Q: What is the target, and where does the binder sit?

A: It is diphthamide biosynthesis protein 3 from Saccharomycetales yeasts. The binder, a nanobody, covers its acidic N-terminal stretch and two neighbouring cysteine-bearing loops. All structures and outcomes here are computed, not measured, with each effect drawn from comparing predicted interfaces.

Q: These are the sequences, numbered sequentially rather than by an antibody scheme.

Target: MVLYDEIDLEDMSFDSESNTFFYPCPCGDQFQVSVDKLMDDSADMHIAACPNCGLEVSVRFEPDYLYELTGRQPEAQSVPEEVYV

Starting nanobody: QVQLVESGGGVVQPGRSLRLSCAASGSTSSIASMGWYRQAPGKQRELVASIFTDVDYTNYADSVKGRFTISRDNSKNTMYLQMNSLKPEDTAVYYCYANVEISPSRRDPAYERYWGQGTQVTVSS

Computed backbone of the complex, before any changes:
């Protein structure tokens, strides 16, 4: 897998109507990832993909930041500390 | 500013090949991506292929995958689209584009799109 970059969630723009974070893609469209996908604690890495060109970035975040923005936290019983990126 | 000039279009029989060129000039050092769109009469324009400056990644529309190849010669600031096994469905005006990075900030990166004037490709059945 070739990732374009690794970005911080706090640098993405949040749209509350779609519950989706956006970040500009060099193709001219946007990388996007939903809150629900970020809350999926079974993932080893959180990916935002561009729907236009298919390019991907990895997304880093602190769980506290996601909670502050959305009012939600991942399910605690299925969240190993070392998989937060 | 970036200026894009396409060349290489024409009329060919099905099954033949064409190579399109897109020469970029002006402030080209900040180009983040380049590629091709096409628009057939009565249809919406569609992305054909993309190539990127800072990652070894190319993208193709499903309809051209395996037949078209995008490439770039950085020494000439020129991008190419090799179109093999052409079909009547490939008939369209082909537009080169470039996205230029206008903000290098990680918090608010921004791009500006530039277009060429288009080159006609006609595949007669």
């Amino acid at each position: 897998m070739v990732l374009y970059d690794e970005i911080d969630l706090e640098d993405m723009s949040f749209d509350s109507e779609s519950n989706t974070f956006f970040y500009p893609c060099p193709c001219g469209d946007q990388f996007q990832v939903s809150v629900d996908k970020l809350m999926d604690d079974s993932a080893d890495m959180h990916i935002a993909a561009c729907p236009n060109c298919g390019l991907e970035v990895s997304v880093r975040f602190e769980p506290d930041y996601l909670y502050e923005l959305t009012g939600r936290q991942p399910e605690a019983q299925s969240v190993p500390e070392e998989v937060y990126v | 500013q970036v200026q894009l000039v396409e060349s290489g279009g024409g009329v060919v029989q099905p099954g033949r090949s064409l190579r399109l060129s897109c020469a970029a000039s002006g402030s080209t050092s900040s180009i983040a991506s380049m590629g091709w769109y096409r628009q057939a009469p009565g249809k919406q324009r569609e992305l054909v292929a993309s190539i990127f400056t800072d990652v070894d990644y190319t993208n193709y529309a499903d309809s051209v995958k395996g037949r078209f190849t995008i490439s770039r010669d950085n020494s000439k600031n020129t991008m190419y689209l090799q179109m093999n096994s052409l079909k009547p469905e490939d008939t369209a005006v082909y537009y080169c584009y470039a996205n230029v990075e206008i903000s290098p900030s990680r918090r608010d990166p921004a791009y500006e799109r530039y277009w060429g004037q288009g080159t006609q490709v006609t595949v007669s059945s």

Each trial swaps binder residues in the baseline, the best design so far. Is p.Arg106Lys + p.Tyr111Ala a weaker or stronger partner for the target?

A: Far weaker, the prediction suggests, with no reliable pose. In the baseline's CDR3, Arg106 forms a salt bridge with target Asp5 and hydrogen bonds with Glu6 and Tyr23, while Tyr111 lies against target Pro24, Cys25 and Pro26. Alanine cannot cover that surface, though either swap could be responsible.

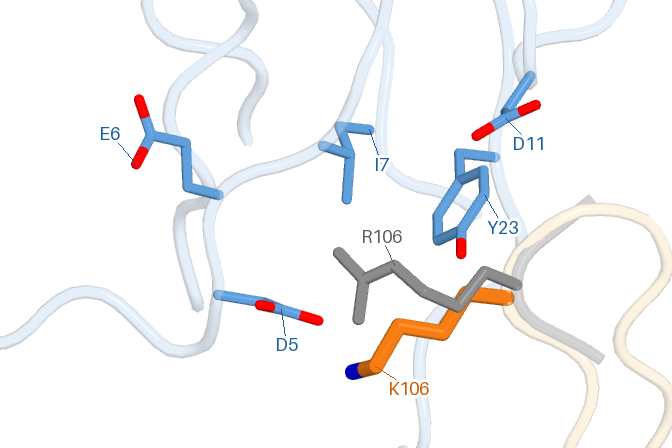
p.Arg106Lys laid onto the earlier pose, old side chain gray and new orange, with target Asp5, Glu6 and Tyr23 in blue. Only one of the repeated predictions is pictured each time, with dashes for its possible hydrogen bonds; a bond that most other predictions lack is treated as absent in the text.

Q: Would you expect p.Phe52Trp + p.Pro109Leu to help the binder engage?

A: No, it should hinder engagement severely, and no dependable pose emerges. Phe52 in CDR2 nestles among target Pro26, Cys27, Cys53 and Leu55, and Pro109 in CDR3 rests on target Tyr23 and Pro24. Tryptophan may be too large, but its effect is not separated from leucine's.

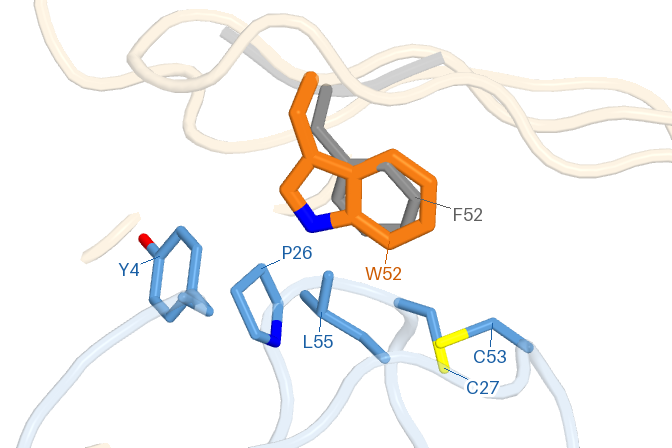
p.Phe52Trp with target Pro26, Cys27, Cys53 and Leu55.

Q: Would dropping p.Ser33Lys from the panel mean missing a better binder?

A: No, predicted binding declines sharply. Ser33 in CDR1 hydrogen bonds to the backbone of target Pro26, whereas lysine leans on Cys27. Binder Phe52 also loses target Cys27, and Asn59 loses Cys53. A long, charged side chain probably disturbs this snug, uncharged patch.

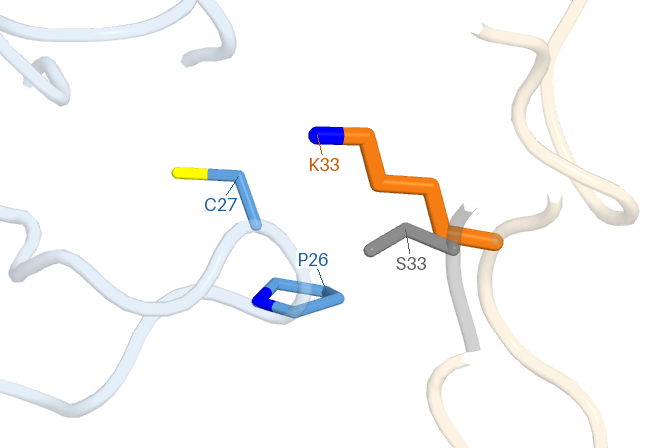
p.Ser33Lys with target Pro26 and Cys27.

Q: What is the predicted binding consequence of p.Arg107Lys?

A: Negligible, so the baseline stays. Arg107 in CDR3 forms a salt bridge with target Asp11 and a hydrogen bond to the Glu10 backbone. Lysine hardly reaches either, which suggests those bonds contribute little.

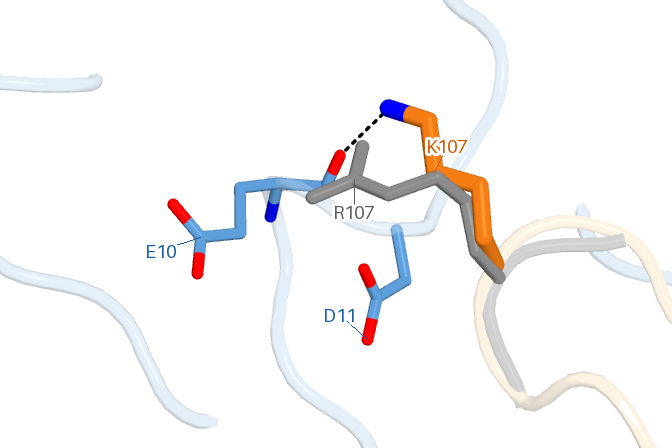
p.Arg107Lys with target Glu10 and Asp11.

Q: How does p.Ser33Tyr + p.Arg106Lys compare with the baseline in affinity?

A: It is predicted to fall short. Tyr33 trades serine's hydrogen bond for packing against target Pro26 and Cys27. Lys106 keeps the Asp5 salt bridge and the Tyr23 bond but loses Glu6. Either change could account for the decline.

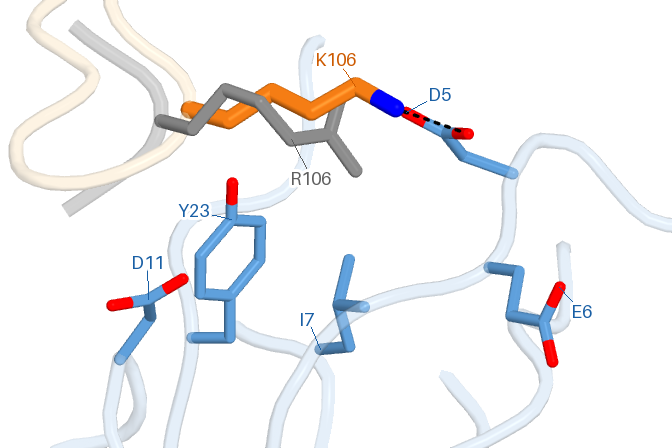
p.Arg106Lys with target Asp5, Glu6 and Tyr23.

Q: Is p.Val55Tyr + p.Asn59Met a weaker or stronger partner?

A: Much weaker, it appears, and the model cannot place it confidently. In the baseline's CDR2, Val55 touches target Tyr4 and Asn59 touches Cys53. Both replacements are larger, so crowding is plausible at either position.

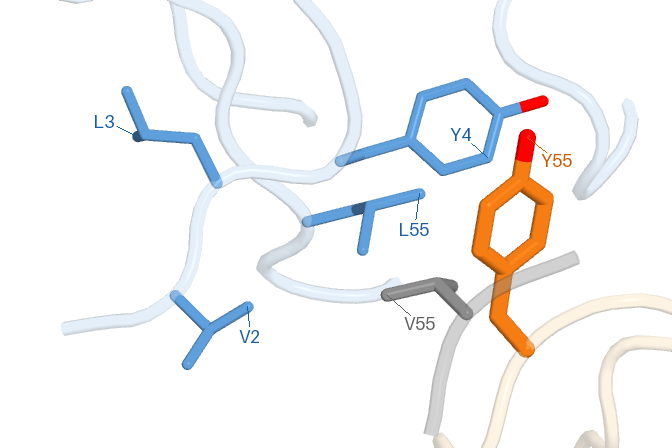
p.Val55Tyr with target Val2, Tyr4 and Leu55.

Q: Would you expect p.Pro109Arg to help engagement?

A: Yes, it should help, and it becomes the baseline. Arginine lies against target Tyr23 and Pro24 just as proline does. Binder Tyr57 gains target Val2, but that also happens with p.Ser33Lys, so the contacts do not explain the gain. Positive charge may suit this acidic target.

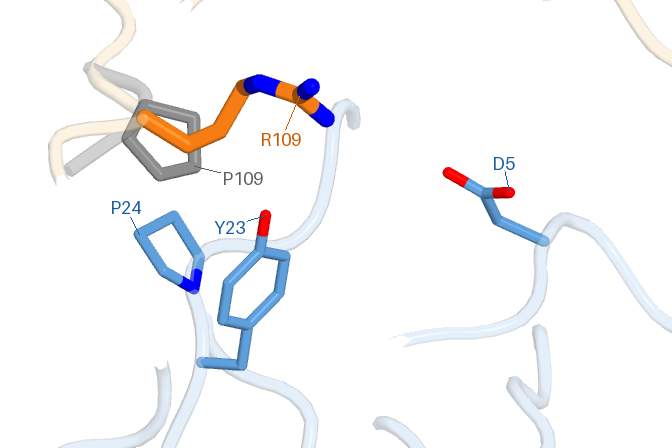
p.Pro109Arg with target Asp5, Tyr23 and Pro24.

Q: Would leaving out p.Tyr57Val + p.Arg106Lys mean missing a better binder?

A: No, modelled binding declines. Tyr57 in CDR2 spans target Val2, Cys53, Gly54 and Leu55 and hydrogen bonds to the Cys53 backbone. Valine reaches only Val2 and Leu55. Lys106 preserves arginine's bonds here, so the missing tyrosine is the likelier cause, though it is not isolated.

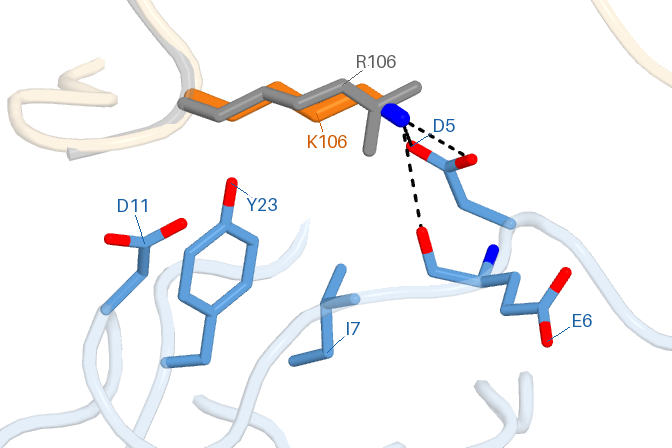
p.Arg106Lys with target Asp5, Glu6, Asp11 and Tyr23.

Q: What does p.Phe52Ala + p.Arg109Phe do to predicted binding?

A: Collapse, with no trustworthy pose. Alanine presumably leaves a gap where Phe52 joins the target's two cysteine loops, while Phe109 removes the charge beside target Tyr23 and Pro24. Their shares cannot be told apart.

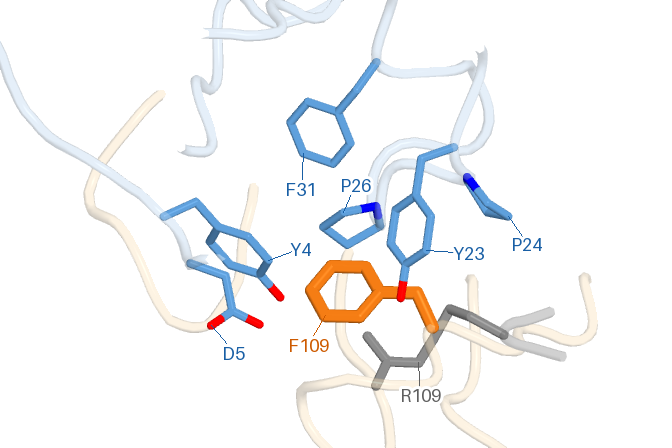
p.Arg109Phe with target Tyr23, Pro24 and Pro26.

Q: How does p.Phe52Ser + p.Tyr111Arg compare with the baseline?

A: It falls far short in the prediction and has no settled pose. Both aromatic rings that meet target Pro26 give way to polar side chains, probably stripping the interface of important hydrophobic packing.

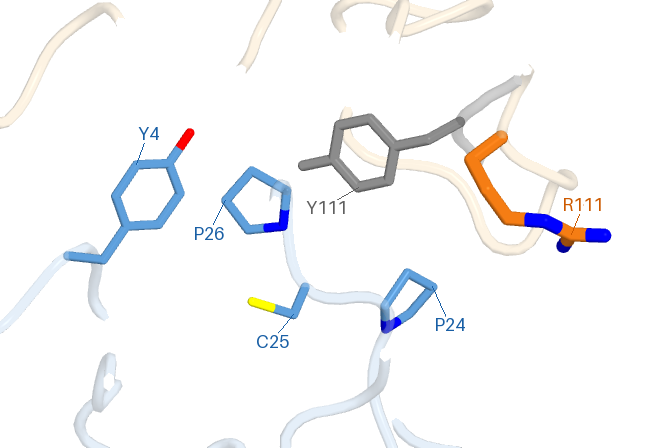
p.Tyr111Arg laid onto the earlier pose, with target Pro24, Cys25 and Pro26.

Q: Is p.Asn99Trp + p.Tyr111Arg a weaker or stronger partner?

A: Weaker, by prediction. In CDR3, Trp99 gives up asparagine's hydrogen bond to the target Pro26 backbone, while bonding to Cys27 and pressing on Gly28. Arg111 replaces ring packing on target Pro24 and Cys25 with bonds to their backbones. Since Arg111 permits a pose here, Ser52 probably contributes to the previous trial's collapse.

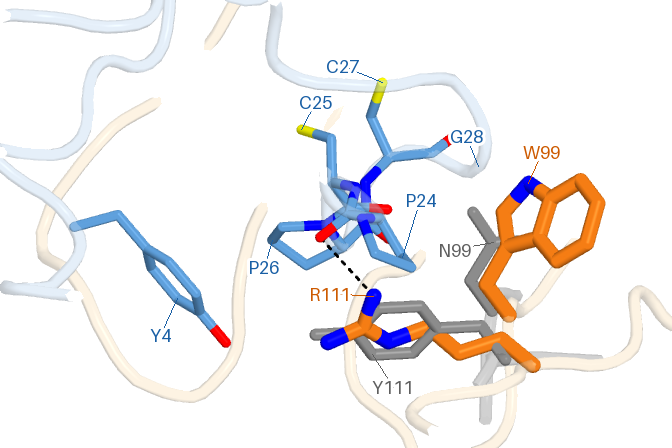
p.Asn99Trp + p.Tyr111Arg with target Pro24, Cys25, Pro26, Cys27 and Gly28.

Q: Would you expect p.Glu101Leu + p.Arg113Ala to help engagement?

A: Yes, it should, and both CDR3 swaps join the baseline. Position 101 has no lasting target contact before or after, and Ala113 loses arginine's hydrogen bond to the target Cys27 backbone. That bond seems dispensable, but the contacts leave the improvement unexplained.

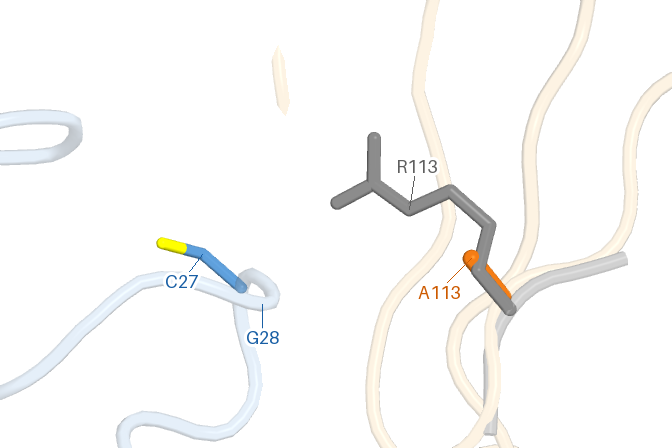
p.Arg113Ala with target Cys27 and Gly28.

Q: Would dropping p.Ser33Met + p.Asn99Thr mean missing a better binder?

A: Yes, it is predicted to bind better, and both swaps carry forward. Met33 exchanges serine's hydrogen bond for packing on target Cys27, perhaps suiting it because, unlike lysine, it is uncharged. Thr99 retains the Pro26 backbone bond. Binder Tyr57 and Asn59 gain bonds to the backbones of target Gly54 and Cys53, and framework Leu47 reaches Cys53. The credit belongs to the pair.

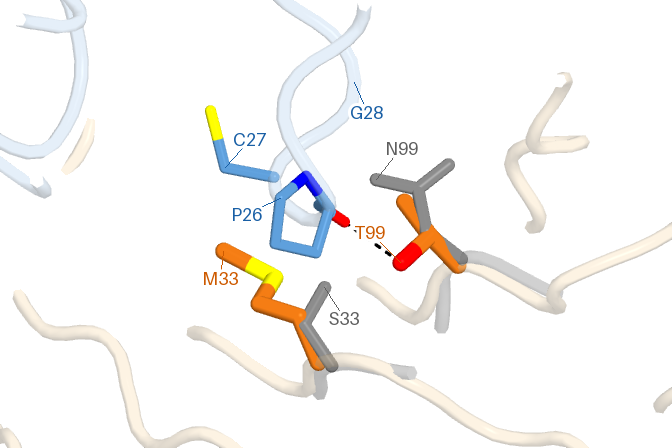
p.Ser33Met + p.Asn99Thr with target Pro26, Cys27 and Gly28.

Q: What is the expected binding consequence of p.Asp56Glu?

A: None to speak of, so Asp56 stays. This CDR2 position only grazes target Val2 with either side chain, and the charge is unchanged.

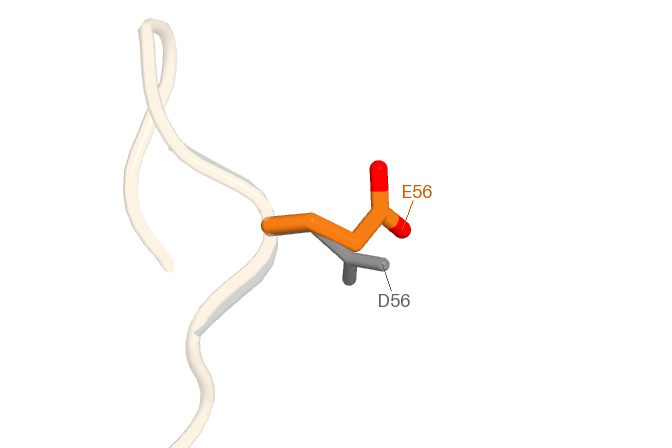
p.Asp56Glu, with no target residue near enough to draw.

Q: How does p.Phe52Met + p.Tyr97Ser compare with the baseline?

A: Its predicted affinity is lower. Met52 keeps target Pro26 and Leu55 and adds Tyr4, but loses Cys27 and Cys53. Tyr97, at the start of CDR3, rests on target Cys27 and bonds to its backbone, while serine makes no stable contact. Both swaps loosen the hold on Cys27, which may explain the decline.

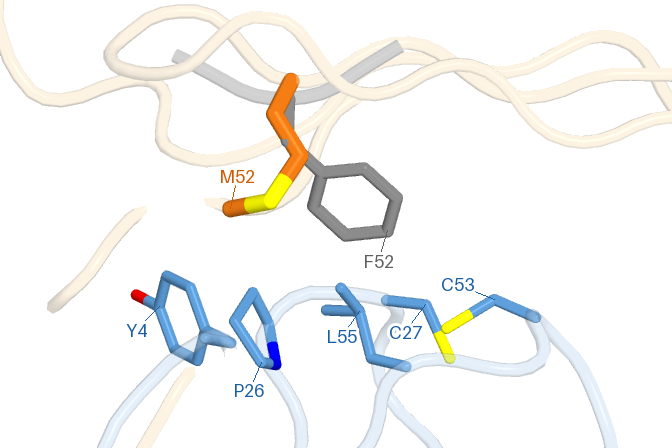
p.Phe52Met with target Tyr4, Pro26, Cys27, Cys53 and Leu55.

Q: Is p.Arg106Tyr a weaker or stronger partner?

A: Apparently neither, in the model, so Arg106 stays. Tyrosine loses the salt bridge to target Asp5 and the Glu6 bond, but hydrogen bonds to Asp5 and lies against it and Ile7. The binder's main-chain bond to target Tyr23 persists. Charge seems replaceable here.

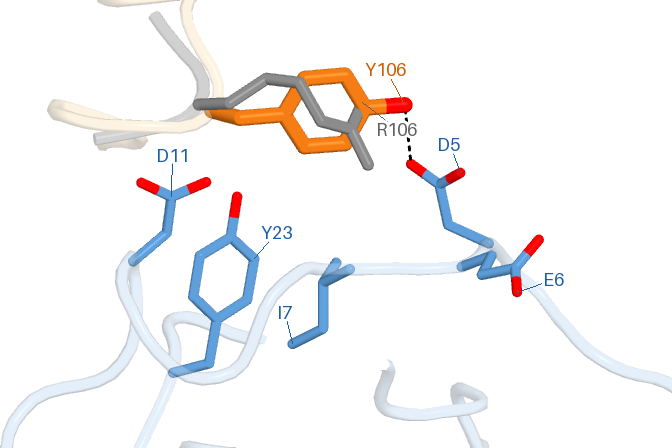
p.Arg106Tyr with target Asp5, Glu6, Ile7 and Tyr23.

Q: Would you expect p.Thr99Leu to help engagement?

A: No, it should hinder it greatly. Leucine touches target Pro26, Cys27 and now Gly28, but its side chain cannot replace threonine's hydrogen bond to the Pro26 backbone. Framework Tyr37 and Leu47 also lose target Asn52. The position seems to need a small polar group, which fits the Trp99 result too.

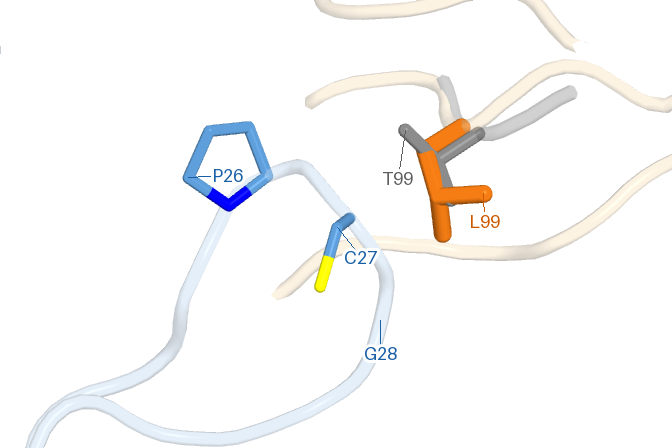
p.Thr99Leu with target Pro26, Cys27 and Gly28.

Q: Which design is best overall?

A: The one carrying p.Ser33Met + p.Asn99Thr + p.Glu101Leu + p.Pro109Arg + p.Arg113Ala. It is predicted to bind far better than the start, with a confidently modelled interface.

Final nanobody: QVQLVESGGGVVQPGRSLRLSCAASGSTSSIAMMGWYRQAPGKQRELVASIFTDVDYTNYADSVKGRFTISRDNSKNTMYLQMNSLKPEDTAVYYCYATVLISPSRRDRAYEAYWGQGTQVTVSS

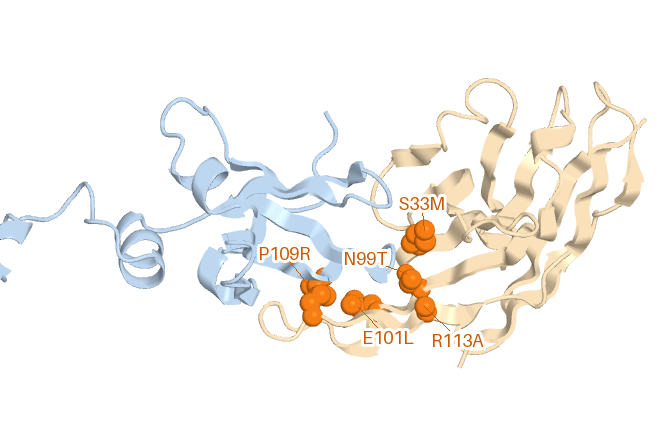
The final complex, target pale blue and binder pale orange, with side chains that differ from the start as orange spheres.

Q: What does this target want from a binder?

A: The predictions favor close packing around target Pro24 to Cys27 and Asn52 to Leu55, with hydrogen bonds to the exposed backbone. Binder Phe52, Tyr57, Tyr97 and Tyr111 supply the aromatic cover, and every variant replacing one fares worse, though always alongside another swap. Framework Tyr37 and Leu47 support the contact at target Asn52.

They also favor a small hydrogen bond donor at binder position 99, with threonine doing well beside Met33, and arginine over proline at 109. Leu101 and Ala113 help as a pair, for unclear reasons. The edges are more forgiving, accepting glutamate at 56, tyrosine at 106 and lysine at 107. The clearest things to avoid are lysine at 33 and leucine at 99, and enlarging 55 and 59 together also looks costly.